The target is a RelE/StbE replicon stabilization toxin. The nanobody sits against a largely helical face of it and reaches the neighboring strands and loops.

Target sequence: MRHSFEVSKSLEKEMEKLQKKNKRRFEALLSKMGEILDNPYHFKPLRHDMKGLRRVHIDKSFVLVFEIVEAENKVIFWDIAHHDDIYK

Starting nanobody: QWQLVESGGGLVQAGGSLRLSCTASGRTLSTHLIGWYRQTAGNEREWVAFIMPNGGTIYADSVKGRFTISRDNAKNTVYLQMNSLKPEDTAVYYCARIDYDPDDYTVRKYWGQGTPVTVSS

A model of the two together, with the target as the first chain:
């Protein structure tokens, strides 16, 4: 069963920047979003994340943050961030 | 050797419609990110619309509400329905399959030869 999805306003703004400044990263992001929607549970949440947020690399430098809303069969894509910023 | 073949381009009056097709031989389109791009003389190719493997779509702001990307998996074909065409939409339109390797994060694009679209005022 396919999941529906939402993109946060924060991520929408980042996607607008990427499409102008880094087309390859934009394409990687869209490809990874498609992969997640096909099998969202493949990507485990971080152990210390109380909201159940999941993080997955889209390339060597950047990580996509998302959440599965099981009651709605929906994925919320929250943010993209440099991996250094996630561990600080 | 596999290839993407675009078709459906041509000359149309402003306000008119065209449907472009992108068909692959030898490789599946349904399992990959597929994009339509366009190029005007002297400029880089710009993306227009994407369709994700799950069927999710995303559009460039300049075409939202006017263009629709869709997929027919049985025909291994992706379409771009272009409505309310403007002279600014004049370009060569290309379809691409975007191969993304999640293990090493490489992105590779496979292009068709393009189909020209001219929108006259």
């Amino acid at each position: 069963m396919r999941h529906s999805f939402e993109v946060s306003k924060s991520l929408e703004k980042e996607m607008e920047k990427l499409q102008k400044k880094n087309k390859r990263r934009f394409e990687a992001l869209l490809s990874k979003m498609g992969e997640i929607l096909d099998n969202p549970y493949h990507f485990k949440p971080l152990r210390h994340d109380m909201k159940g947020l999941r993080r997955v690399h889209i390339d060597k430098s950047f990580v996509l943050v998302f959440e599965i809303v099981e009651a709605e069969n929906k994925v919320i894509f929250w943010d993209i961030a440099h991996h250094d910023d996630i561990y600080k | 050797q596999w290839q993407l073949v675009e078709s459906g381009g041509g000359l149309v009056q402003a306000g008119g419609s065209l449907r472009l097709s992108c068909t692959a031989s030898g490789r599946t389109l349904s399992t990959h990110l597929i994009g339509w791009y366009r190029q005007t003389a002297g400029n880089e190719r710009e993306w227009v619309a994407f369709i994700m493997p799950n069927g999710g779509t995303i559009y460039a702001d300049s075409v939202k509400g006017r263009f629709t990307i869709s997929r027919d998996n049985a025909k291994n074909t992706v379409y771009l329905q272009m409505n309310s065409l403007k002279p600014e939409d004049t370009a060569v339109y290309y379809c691409a399959r975007i191969d993304y390797d999640p293990d090493d994060y490489t992105v590779r694009k496979y292009w068709g030869q393009g189909t020209p679209v001219t929108v006259s005022s």

All structures and binding effects here come from computation, not measurement. Numbering is sequential along each chain rather than by an antibody scheme. Each mutant is made from, and compared with, the best so far: the working design.

## Position 107

What does V to K at position 107, in the binder's CDR3, do? Computed binding goes down sharply. Valine rests against target R24 and A28, whereas the mutant has no reliable pose. A positive charge beside R24 may be repelled.

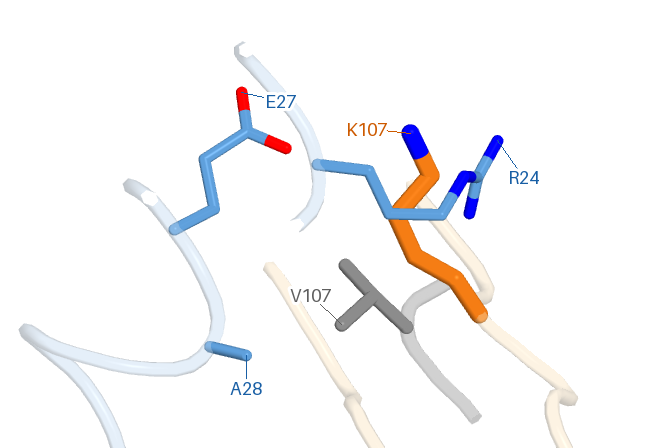
V to K at position 107, overlaid on the earlier pose, with the old side chain gray, the new orange, and target R24, E27 and A28 blue. The close-ups each come from a single predicted structure, whose polar contacts are dashed; the description keeps to bonds found in a majority of the models.

## Positions 100 and 105

What about Y to F at both positions 100 and 105? The modelled interaction gets much weaker. In CDR3, Y100 contacts target A28, S31 and K32 and hydrogen-bonds to the backbone of target I58, while Y105 lies along target H57 to K60. Phenylalanine keeps the ring, suggesting that at least one hydroxyl matters, but the mutant's placement is uncertain.

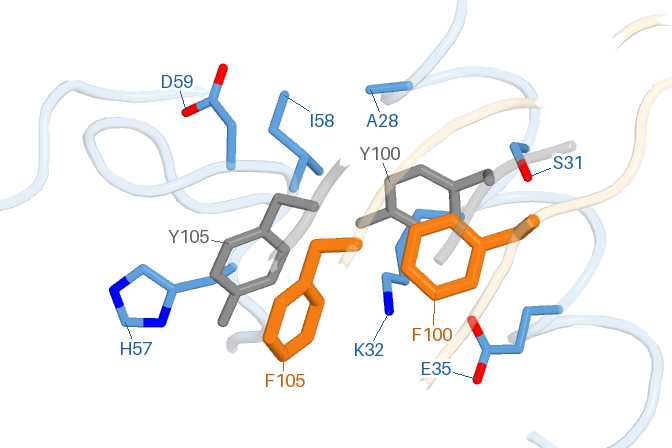
Y to F at positions 100 and 105, with target S31, K32, H57 and I58.

## Position 100

How does Y to K at position 100 fare alone? It is predicted to be very damaging, and no dependable pose emerges. Lysine probably cannot reproduce the ring's packing, and it brings positive charge near target K32.

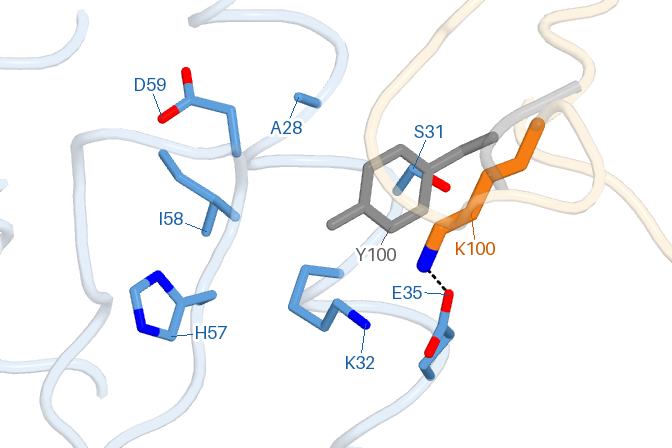
Y to K at position 100, with target A28, S31, K32 and I58.

## Positions 50 and 56

In CDR2, what follows from F to R at position 50 with G to M at position 56? The pair is expected to hurt badly. Binder F50 covers target F26 and L30, and G56 grazes target F5. The mutant cannot be placed reliably; burying a charge or crowding the glycine's space could be responsible.

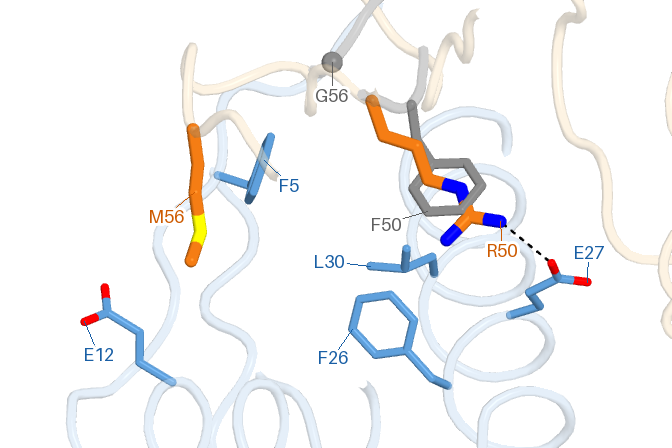
F to R at position 50 and G to M at position 56, with target F5, F26 and L30.

## Positions 52 and 100

And M to S at position 52 with Y to I at position 100? Computed binding falls steeply, leaving the pose unresolved. Serine is probably too short to reach target F5, M33 and G34 as methionine does, and isoleucine lacks tyrosine's ring and hydroxyl.

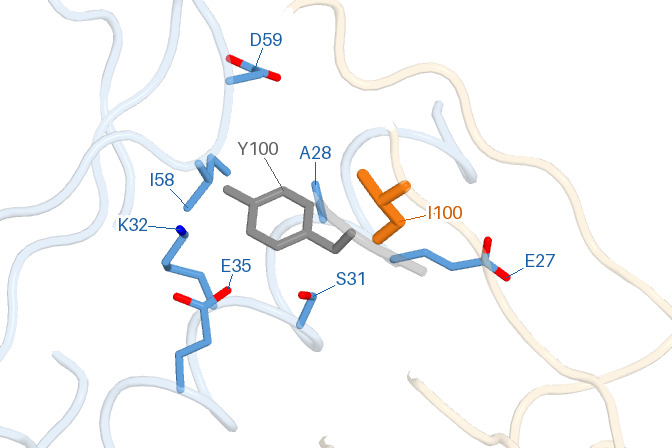
Y to I at position 100, with target A28, S31, K32 and I58.

## Positions 50 and 108

What happens with F to Y at position 50 and R to D at position 108? They are predicted to be tolerated, with about the same binding, and are not kept. Tyrosine preserves the packing against target F26 and L30 and adds a hydrogen bond to E27, while binder M52 loses target G34. Neither side chain at CDR3 position 108 makes steady contact.

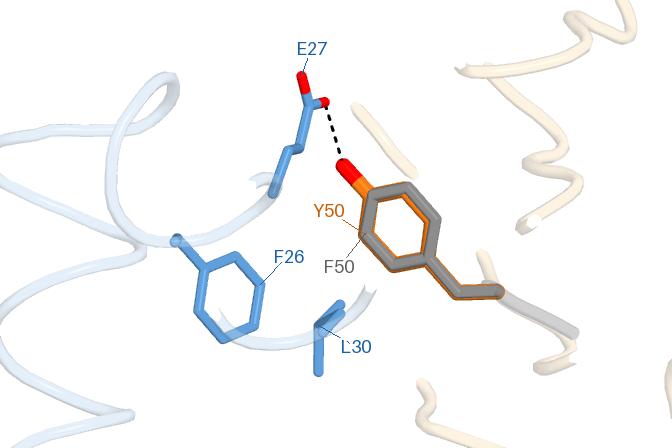
F to Y at position 50, with target F26, E27 and L30.

## Positions 105 and 107

How does CDR3 take Y to K at position 105 with V to A at position 107? These replacements are predicted to impair binding severely, with no trustworthy pose. Losing the ring along target H57 to K60 may be costly, as may thinner packing against R24 and A28.

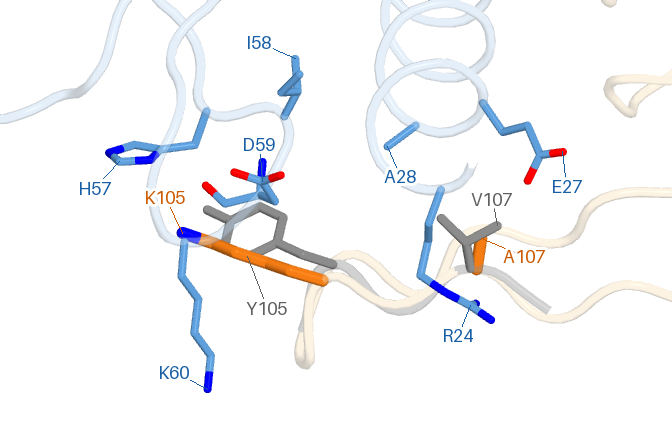
Y to K at position 105 and V to A at position 107, overlaid on the earlier pose, with target R24, A28 and H57 to K60.

## Positions 50 and 56 again

What if F to Y at position 50 comes with G to L at position 56? The modelled interaction gets weaker, and the pose becomes uncertain. Since this tyrosine is tolerated in another pairing, suspicion falls on leucine's bulk near target F5, though it is not tested alone.

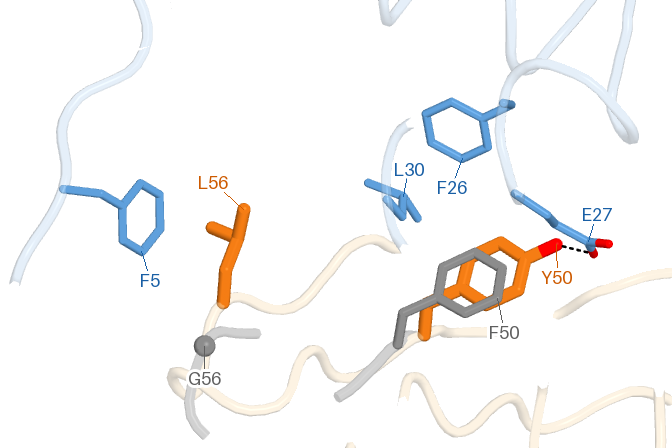
F to Y at position 50 and G to L at position 56, with target F5, F26, E27 and L30.

## Position 98

What is the effect of I to F at position 98? Computed binding goes far down. This CDR3 isoleucine only brushes target E27 and S31, so its contacts explain little. The mutant has no settled pose; perhaps the ring does not fit, or it reshapes the loop.

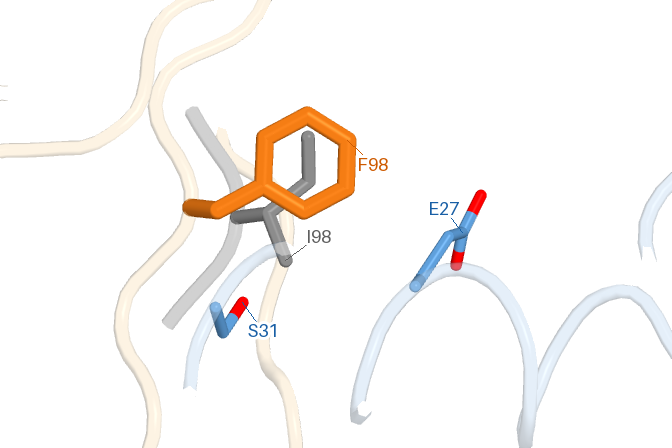
I to F at position 98, with target E27 and S31.

## Positions 33 and 98

How about L to M at position 33 with I to L at position 98? Together they are predicted to be highly damaging. In CDR1, L33 touches target L30, while I98 lies near target E27 and S31. Both positions stay hydrophobic, yet no clear pose remains, suggesting that shape matters at one or both.

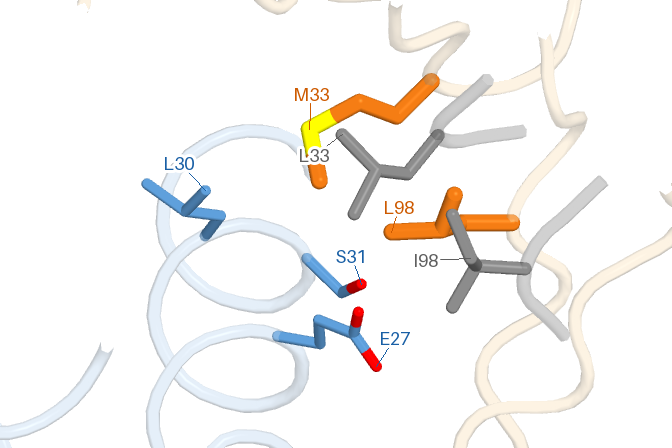
L to M at position 33 and I to L at position 98, with target E27, L30 and S31.

## Positions 105 and 108

Where do Y to K at position 105 and R to Y at position 108 lead? They are expected to hurt greatly, and the mutant's position is unresolved. Binder R108 has no lasting target contact, so losing the ring against target H57 to K60 is the likelier cause.

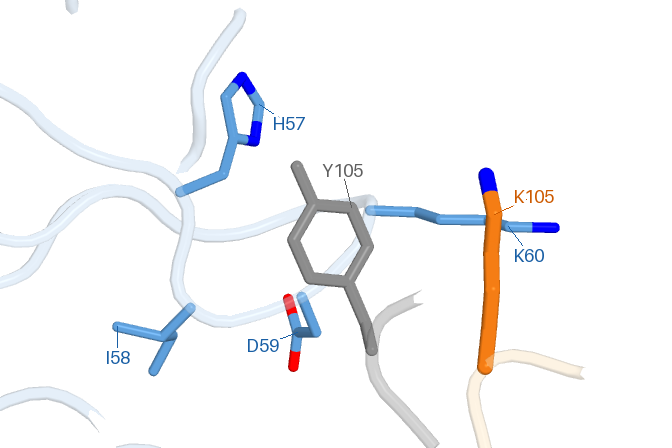
Y to K at position 105, overlaid on the earlier pose, with target H57 to K60.

## Positions 54 and 107

What comes of N to H at position 54 with V to Q at position 107? Computed binding is essentially unchanged, so the starting nanobody remains the working design. In CDR2, histidine touches target R2 and L37 but loses asparagine's backbone hydrogen bond to R2. Glutamine keeps contact with target R24 and A28 and hydrogen-bonds to the R24 backbone, possibly offsetting that loss.

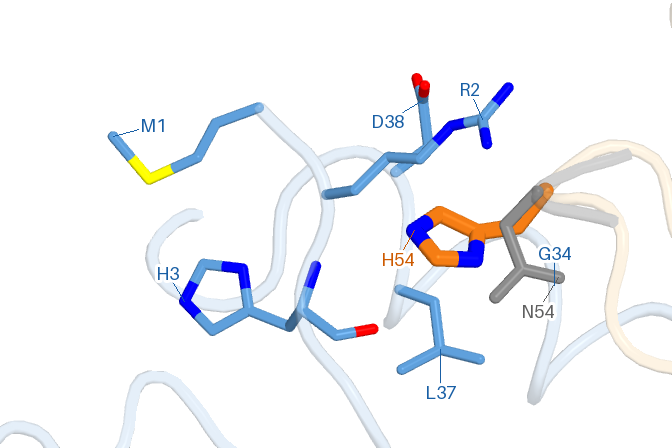
N to H at position 54, with target R2 and L37.

## Positions 102 and 109

What do P to D at position 102 and K to D at position 109 do in CDR3? The modelled interaction gets much stronger, and this becomes the working design. Where proline only skims target K32 and E35, D102 forms a salt bridge with K32. Position 109 trades its salt bridge with target E27 for one with K23.

Pairing with these lysines seems to outweigh the nearby like charges of target E35 and E27, though neither replacement can be credited alone. The framework contacts also shift: binder E44 and R45 lose their bonds to target K23, and binder W47 moves its hydrogen bond from target Q19 to E16 and gains contact with M15.

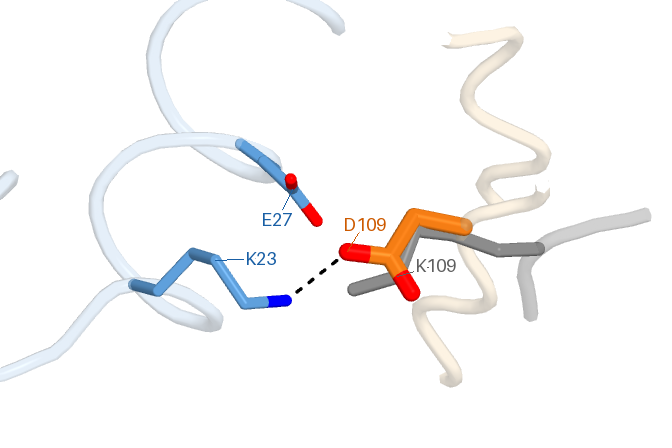
K to D at position 109, with target K23 and E27.

## Position 52

How does M to F at position 52 turn out? It is predicted to improve binding and is carried forward. In the working design, methionine reaches only target M33 and G34; phenylalanine adds F5, L30 and L37. The broad ring probably fills this hydrophobic patch more completely.

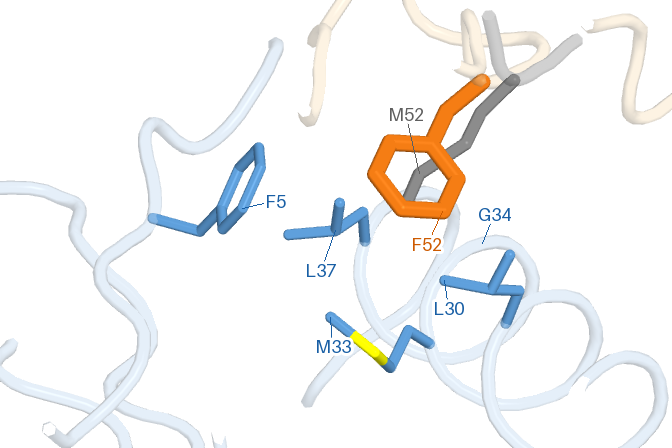
M to F at position 52, with target F5, L30, M33, G34 and L37.

## Position 58

Nearby in the binder's CDR2, what about I to W at position 58? Computed binding goes down, so isoleucine stays. Tryptophan retains target F5 and M15 and gains V7 and E12, but gives up L30. Binder F50 gains target F26, while Y37 loses target K23 and W47 its hydrogen bond to target E16. The larger ring may displace the framework.

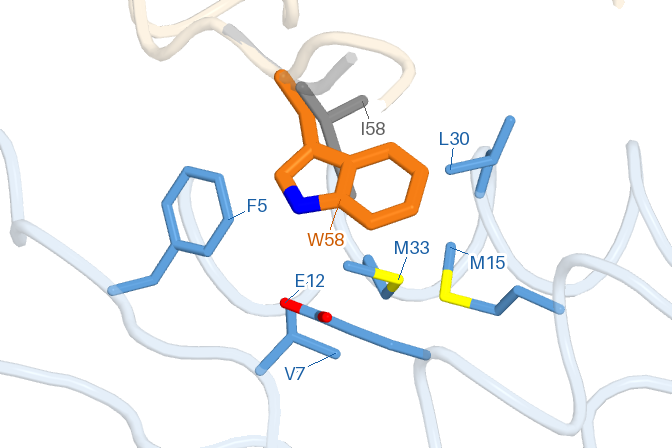
I to W at position 58, with target F5, V7, E12, M15 and L30.

## Positions 102 and 107

What results from D to Y at position 102 with V to Y at position 107? The pair is expected to hurt and is dropped. Y102 touches target E35 but forfeits the K32 salt bridge, and Y107 loses target A28 and scarcely reaches R24. Binder I58 and Y100 also lose some packing. Either replacement could be responsible.

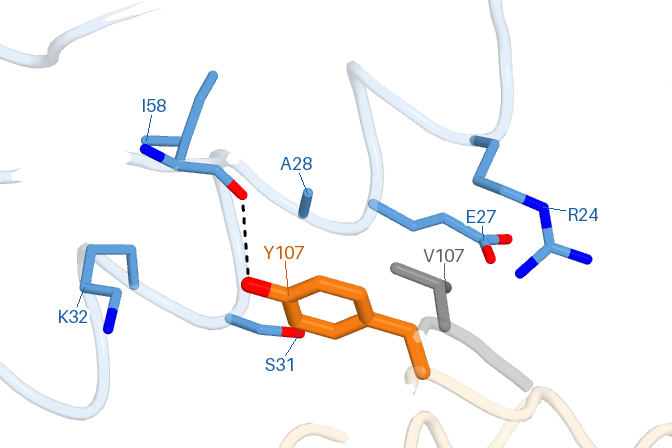
V to Y at position 107, with target R24, E27 and A28.

## What this target wants

The best design carries M to F at position 52, P to D at position 102 and K to D at position 109. Its predicted binding is far stronger than the starting nanobody's, and its interface is modelled with confidence.

Final sequence: QWQLVESGGGLVQAGGSLRLSCTASGRTLSTHLIGWYRQTAGNEREWVAFIFPNGGTIYADSVKGRFTISRDNAKNTVYLQMNSLKPEDTAVYYCARIDYDDDDYTVRDYWGQGTPVTVSS

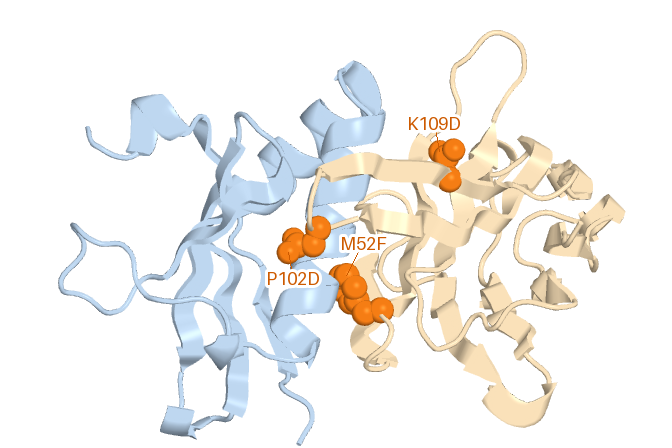
The final complex, with the target pale blue, the binder pale orange and the changed side chains as orange spheres.

The predictions favor hydrophobic packing around target F5 and L30, supplied by binder L33, F50, F52 and I58, with framework Y37 and W47 alongside. In CDR3 they favor tyrosines at 100 and 105, isoleucine at 98, and aspartates at 102 and 109, taken together, facing target K32 and K23. Tyrosine at 50 and glutamine in place of valine at 107 appear acceptable.

They disfavor lysine at binder positions 100 and 107 and large rings at 58 and 98. Paired replacements also cast doubt on lysine at 105 and added bulk at 56.